# Fitting a minibinder to a helical face of lysozyme

The surface this binder covers on lysozyme from Helicobacter apodemus is mostly helical, with greasy side chains among charged and polar ones. The binder, 67 residues long, meets it mainly with the second of its two helices. All structures and binding effects here come from computation, not measurement.

Target: MGYGRNIESNPLSVEENKLLKDGKVSKSVAMRWLKEELSRSYDSLDRNFKFFKALPLKKQGALVDMVYNLGFSKFKTFKNTLKEIELRDYEKAAQRLEASLWYKQVKNRGKVIVGFIRGSDEL

Starting binder: MARKYSRSEYEAAKKSYEKLVKKIFKKSKKDSDDDDDSTSVDELLAELRILAVILLIMERRLEEQEQ

Backbone model:
Amino acid sequence: MGYGRNIESNPLSVEENKLLKDGKVSKSVAMRWLKEELSRSYDSLDRNFKFFKALPLKKQGALVDMVYNLGFSKFKTFKNTLKEIELRDYEKAAQRLEASLWYKQVKNRGKVIVGFIRGSDEL
Amino acid sequence: MARKYSRSEYEAAKKSYEKLVKKIFKKSKKDSDDDDDSTSVDELLAELRILAVILLIMERRLEEQEQ
Repeated sequence: MGYGRNIESNPLSVEENKLLKDGKVSKSVAMRWLKEELSRSYDSLDRNFKFFKALPLKKQGALVDMVYNLGFSKFKTFKNTLKEIELRDYEKAAQRLEASLWYKQVKNRGKVIVGFIRGSDEL
Repeated sequence: MARKYSRSEYEAAKKSYEKLVKKIFKKSKKDSDDDDDSTSVDELLAELRILAVILLIMERRLEEQEQ
């Protein structure tokens, strides 16, 4: 009970604010805090989808960011998209996401997520 | 099947993350026009989060490879 911080409502805004104010301070502090929050999202995906760890890193990252924004309960309702990703049909998955209400709601974040899902896997 | 990663690949990804932090900082100070356009601060922050996830995954894999 000593961790009364409620960052689930807007954890990305906290990171965004630190970057906007002082980029260099944000590197280490934001990475540690973000790592903790993103680990929960990663674990949800890994626990529920055996195909997840086999995906290229950029696609794993895109899915983790979606879970981080939506919560796992809402994320898992994207069953057709998840099936297309499991079958490695990334372009169909990207197009399905672009047609979703989610895509309209998240705007610029959606562009990036979908871009990582359809894009090159090279780092 | 999860692939293995080298320390060199991790350092390259870390450098990409650091460059993006600097880019976001510069853009947030000069948020003057919409015609910068296809790479807004919001988009850059989303990219940063995904790079952070990639670093997290690589760190976990490097630790596993040492076992």

Each mutant is built on the running best and compared with it. Substitutions always refer to the binder.

## Glu43 to Leu, Leu45 to Asn, Leu48 to Trp

Would you expect these substitutions to push predicted affinity up or down? Down. On the second helix, Leu43 cannot keep glutamate's salt bridge to target Lys111, Asn45 loses target Glu16, and Trp48 finds no steady partner. The binder shifts, and the starting design remains the running best.

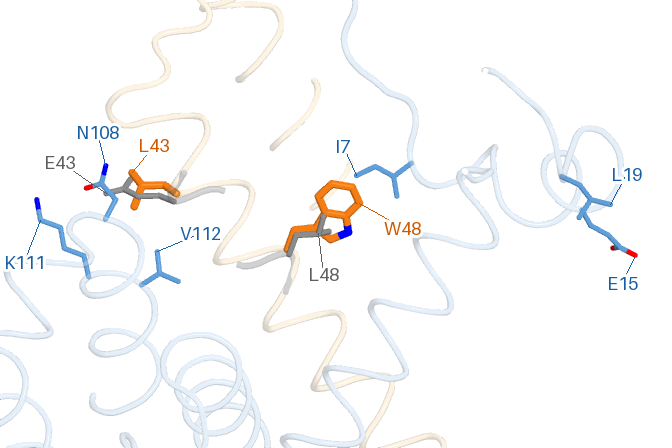
Glu43 to Leu and Leu48 to Trp near target Leu19, Asn108, Lys111 and Val112, with old side chains gray, new ones orange and the target blue. In every panel, a dashed line is a polar contact in that particular model; some don't hold up in repeat predictions, and the text doesn't count them.

## Ile24 to Val

Does modelled binding survive Ile24 to Val intact? Yes, and it improves. The shorter side chain, on the first helix, gives up target Leu19, and other contacts disappear too, so the contacts don't explain the gain. Val24 joins the running best.

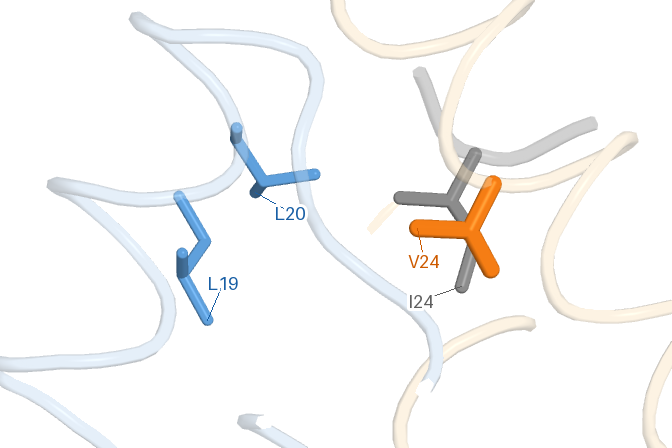
Ile24 to Val beside target Leu19 and Leu20.

## Phe25 to Lys, Asp42 to Glu, Ile50 to Leu

Do these make a weaker binder? No, predicted binding is about level. Lys25 loses a faint contact, and the longer Glu42 reaches target Asn108. As the binder shifts, Leu50 trades target Gly61 and Ala62 for Val112 and Ile113, keeping largely nonpolar company. None is kept.

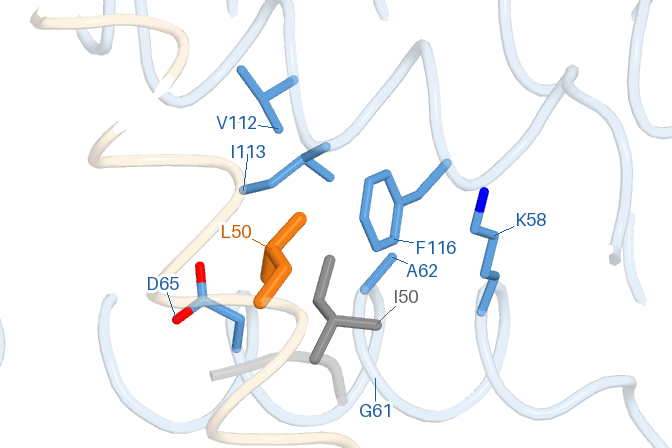
Ile50 to Leu among target Gly61, Ala62, Asp65, Val112, Ile113 and Phe116.

## Tyr17 to Phe, Glu43 to Met, Leu56 to Gln

Which way do you think predicted affinity moves? Down. Phe17 picks up target Ala30, and Gln56 swaps contact with target Ser39 for a hydrogen bond to the backbone of target Leu34. Met43 keeps its neighbors but loses the salt bridge, a possible cost. The running best stands.

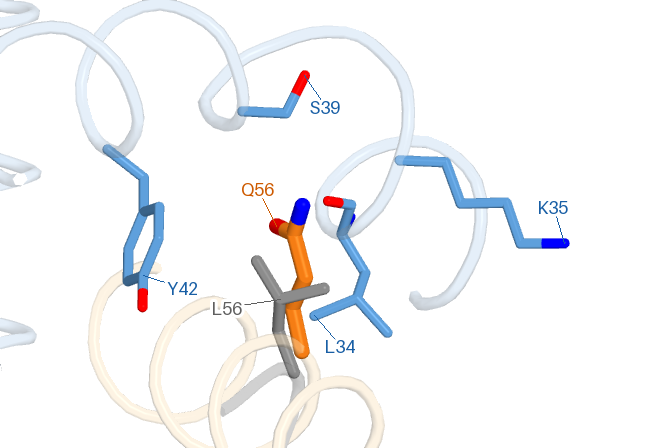
Leu56 to Gln near target Leu34, Lys35, Ser39 and Tyr42.

## Tyr5 to Leu, Leu48 to Val, Ile57 to Leu

Does binding come through intact? No, it is predicted to weaken sharply. In the binder's opening loop, Leu5 loses the contact tyrosine makes with target Leu57. Position 48 stays unengaged and position 57 keeps its partners, but binder Arg60 loses its salt bridge to target Asp43. The missing ring is one suspect, and the mutant is dropped.

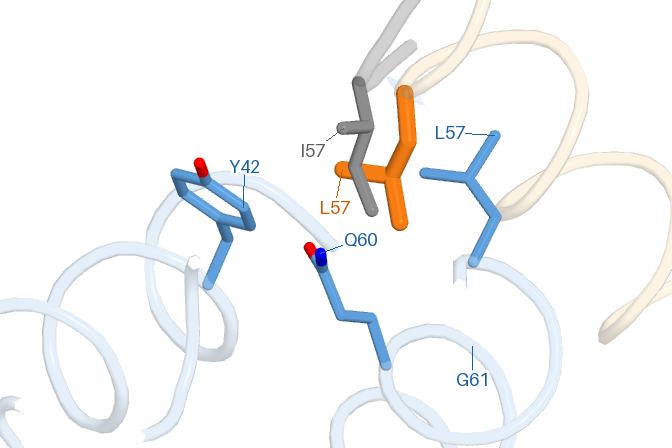
Ile57 to Leu beside target Tyr42, Leu57 and Gln60.

## Leu45 to Arg, Ala46 to Ile, Val53 to Ile

Is this a weaker binder? No, a stronger one in the model. Ile46 adds target Asn108 to alanine's partners, Arg109 and Val112. Ile53 keeps target Leu38 and Val64 while trading Gly61 for Asp65, and Arg45 has no steady contact. The binder shifts, and the larger branched side chains may fill the interface better. All three carry forward.

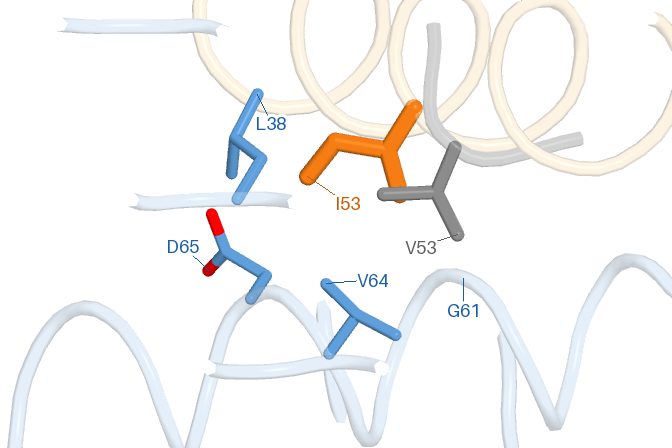
Val53 to Ile among target Leu38, Gly61, Val64 and Asp65.

## Leu48 to Tyr, Ile53 to Val, Ile54 to Val

Up or down for predicted affinity? Down. Val53 returns from target Asp65 to Gly61, Val54 loses target Lys58, and Tyr48 touches nothing steadily. Trimming two central side chains plausibly loosens the fit. The running best holds.

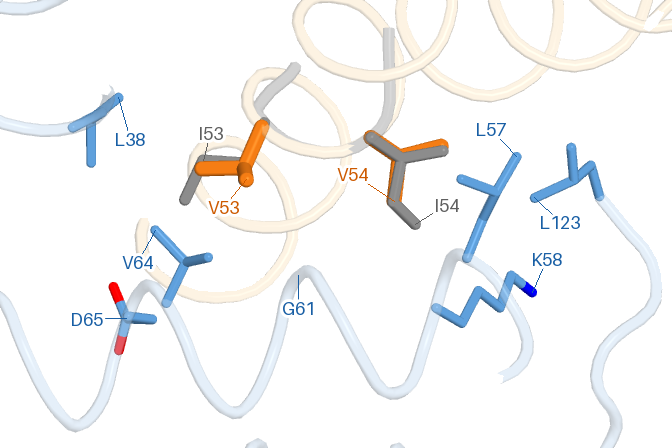
Ile53 to Val and Ile54 to Val near target Leu38, Leu57, Lys58, Val64 and Asp65.

## Arg3 to Ile

Does predicted binding survive Arg3 to Ile? Yes, essentially unchanged. Ile3 touches target Ala54 where arginine has no steady partner, but this small loop contact seems to add little. Arg3 stays.

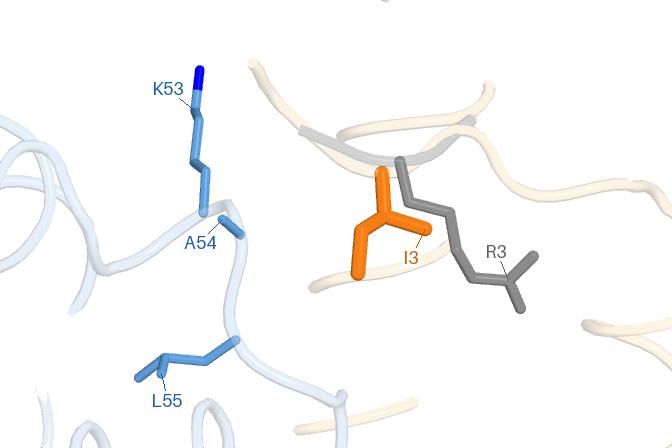
Arg3 to Ile near target Lys53, Ala54 and Leu55.

## Ala2 to Val, Tyr5 to Ala, Leu55 to Phe

Do these weaken the binder? Yes, greatly, by prediction. Val2 still touches target Lys53, and position 55 has no steady contact either way. Ala5 loses target Leu57, again pointing to the tyrosine, though it is not changed alone. The mutant is set aside.

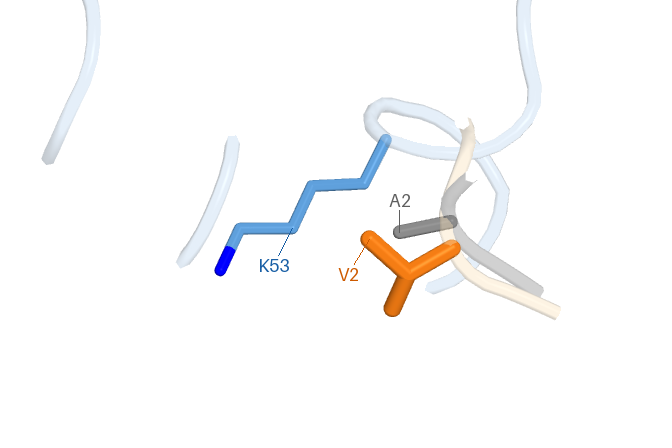
Ala2 to Val beside target Lys53.

## Ala2 to Phe, Glu18 to His, Glu59 to Ala

What is your guess for predicted affinity, up or down? Neither, it seems. Phe2 adds target Ala54 to its contact with Lys53, while positions 18 and 59 lack steady partners before and after. Extra bulk at the loop's tip appears tolerated, but nothing carries forward.

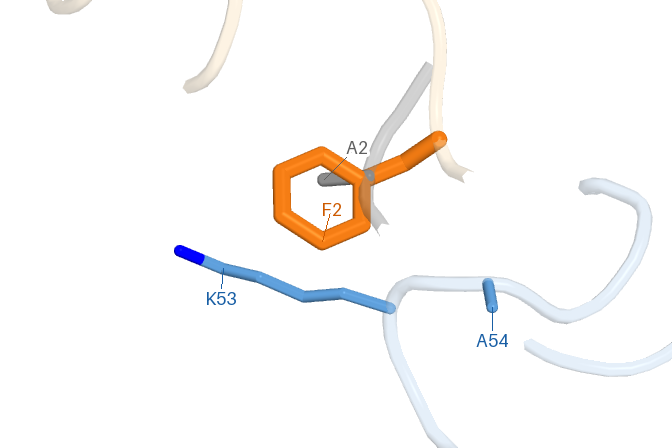
Ala2 to Phe beside target Lys53 and Ala54.

## Ser40 to Asp, Glu43 to Lys, Ile57 to His

Does modelled binding stay intact? No, it weakens. Lys43 reverses the charge that pairs with target Lys111, and the salt bridge goes. The more polar His57 keeps target Tyr42 but loses Leu57 and Gln60, while position 40 stays unengaged. Either loss could matter, and the running best stands.

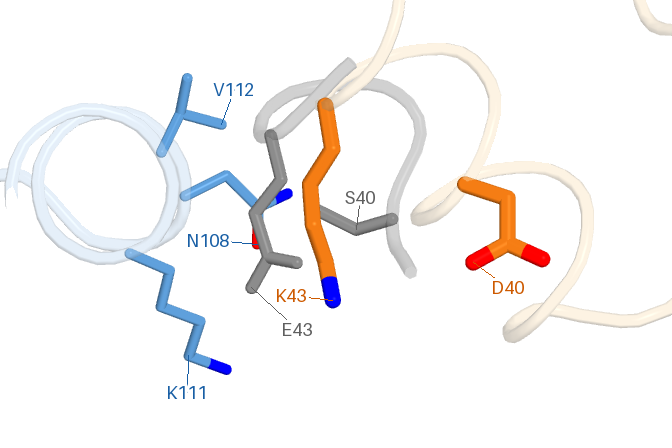
Ser40 to Asp and Glu43 to Lys near target Asn108, Lys111 and Val112.

## Glu18 to Lys, Ile53 to Leu, Glu64 to Arg

Is this mutant a weaker binder? Yes, the prediction is weaker. Positions 18 and 64 make no steady contact with either charge. Leu53 loses target Val64 and the binder shifts, suggesting that shape matters here as well as greasiness. Ile53 and both glutamates stay.

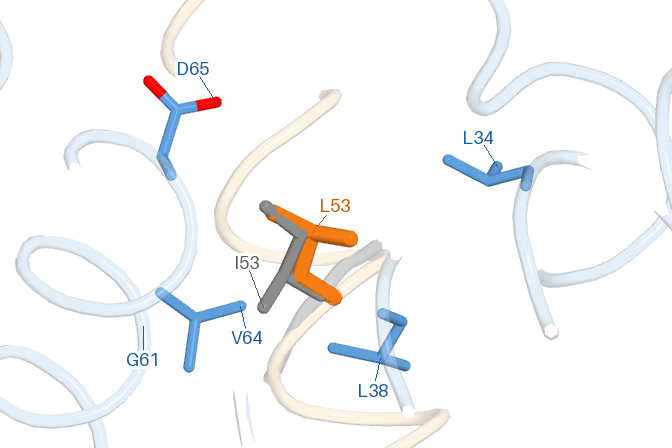
Ile53 to Leu among target Leu38, Val64 and Asp65.

## Arg60 to Lys

Would you say Arg60 to Lys raises or lowers predicted affinity? Neither, apparently. Lysine preserves the contact with target Tyr42 and the salt bridge to Asp43, and adds a hydrogen bond to Ser39. Either positive side chain seems to serve, and arginine remains.

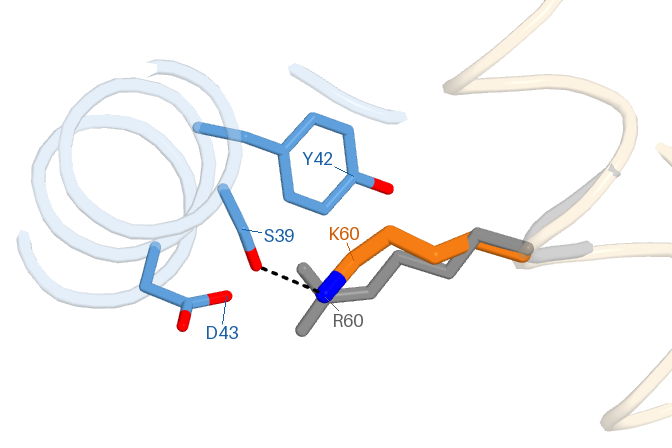
Arg60 to Lys beside target Ser39, Tyr42 and Asp43.

## Tyr10 to Ile

Does binding survive Tyr10 to Ile intact? No, it is predicted to weaken. Neither side chain touches the target steadily from this spot on the first helix. The binder shifts and its Glu64 even gains a salt bridge to target Lys53, so the contacts leave the loss unexplained. Tyr10 stays.

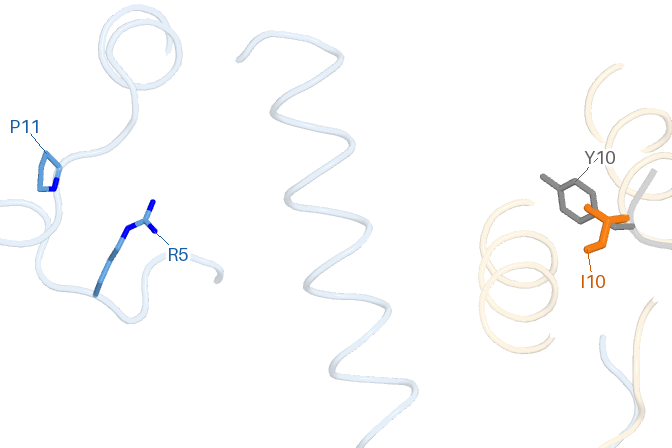
Tyr10 to Ile with target Arg5 and Pro11.

## Ala13 to Arg, Ala52 to Phe, Met58 to Leu

Do these make the binder weaker? No, stronger in the model. Where Ala52 has no steady contact, phenylalanine nestles among target Pro11, Met31, Leu34, Lys35 and Leu38, a mostly greasy patch suited to a ring. Arg13 trades a brush with target Leu123 for Leu57, which Leu58 touches just as methionine does. The binder shifts, and its Tyr5 gains a hydrogen bond to target Gln60. Phe52 is the likeliest contributor, though untested alone, and all three join the running best.

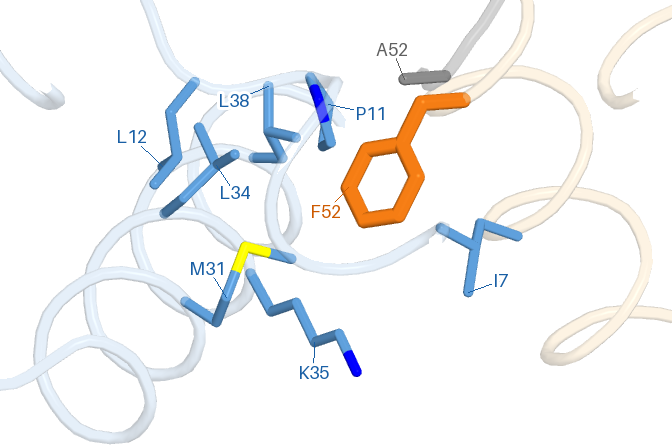
Ala52 to Phe among target Pro11, Met31, Leu34, Lys35 and Leu38.

## Ile50 to Leu

On its own, does Ile50 to Leu move predicted affinity up or down? Neither direction, it seems. Leucine lets go of target Gly61 and Ala62 but keeps Asp65 and Phe116, which may be enough. Ile50 is retained.

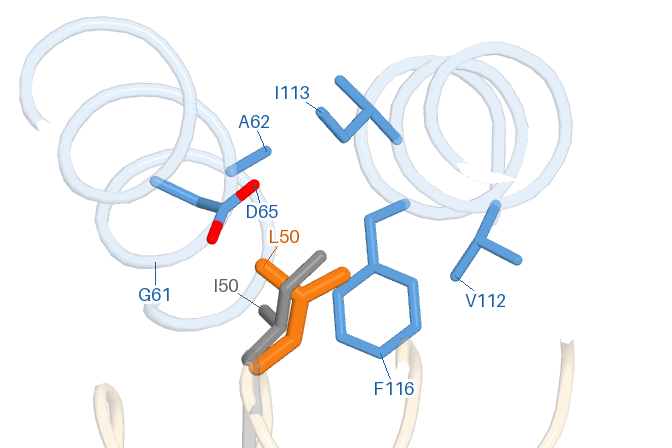
Ile50 to Leu near target Gly61, Ala62, Asp65 and Phe116.

## Phe25 to Met, Arg49 to Lys, Leu58 to Phe

Does predicted binding survive these intact? No, it weakens. Arg49 forms a salt bridge with target Glu16, hydrogen bonds to the backbone of Pro11 and touches Leu34; lysine exchanges all that for target Tyr68. Arginine's reach and broad charged tip may matter here. Position 25 stays unengaged and Phe58 keeps target Leu57, but the binder's Arg3 and Tyr5 lose hydrogen bonds. The running best stands.

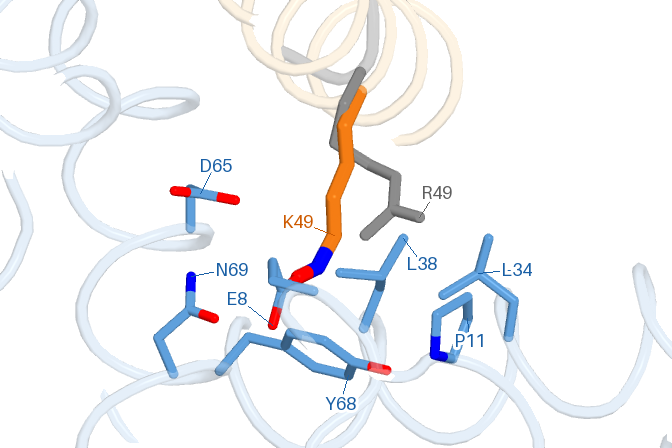
Arg49 to Lys near target Pro11, Leu34 and Tyr68.

## What this target wants

The overall best design carries Ala13 to Arg, Ile24 to Val, Leu45 to Arg, Ala46 to Ile, Ala52 to Phe, Val53 to Ile and Met58 to Leu. It is predicted to bind far better than the start, with a confidently modelled interface.

Final binder: MARKYSRSEYEARKKSYEKLVKKVFKKSKKDSDDDDDSTSVDELRIELRILFIILLILERRLEEQEQ

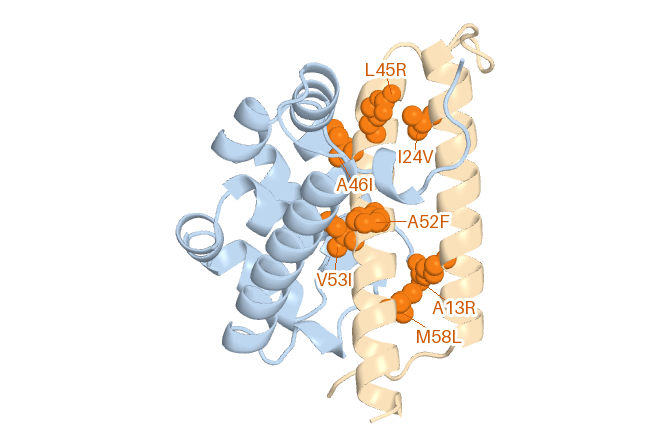
The final complex, with the target pale blue, the binder pale orange and side chains that differ from the start as orange spheres.

The predictions favor a well-filled nonpolar core on the binder's second helix: isoleucine at 46 against target Val112, an aromatic ring at 52 by target Met31 and Leu34, and isoleucines at 53, 54 and 57 along target Leu38, Val64, Leu57 and Tyr42. Position 50 accepts isoleucine or leucine.

Around that core they favor matched charges, with binder Glu43 facing target Lys111, binder Arg49 facing target Glu16, and arginine or lysine at 60 facing target Asp43. In the loop, they favor binder Tyr5 against target Leu57 and Gln60, while extra greasy contact at 2 or 3 brings no clear gain.

Above all, the predictions argue against replacing binder Tyr5, a change shared by both large losses. They also disfavor removing the negative charge at 43, swapping Arg49 for lysine, and shrinking or reshaping the isoleucines at 53, 54 and 57, though all this evidence comes from combined substitutions. Even a residue without steady contacts can matter, as Tyr10 to Ile lowers predicted affinity on its own.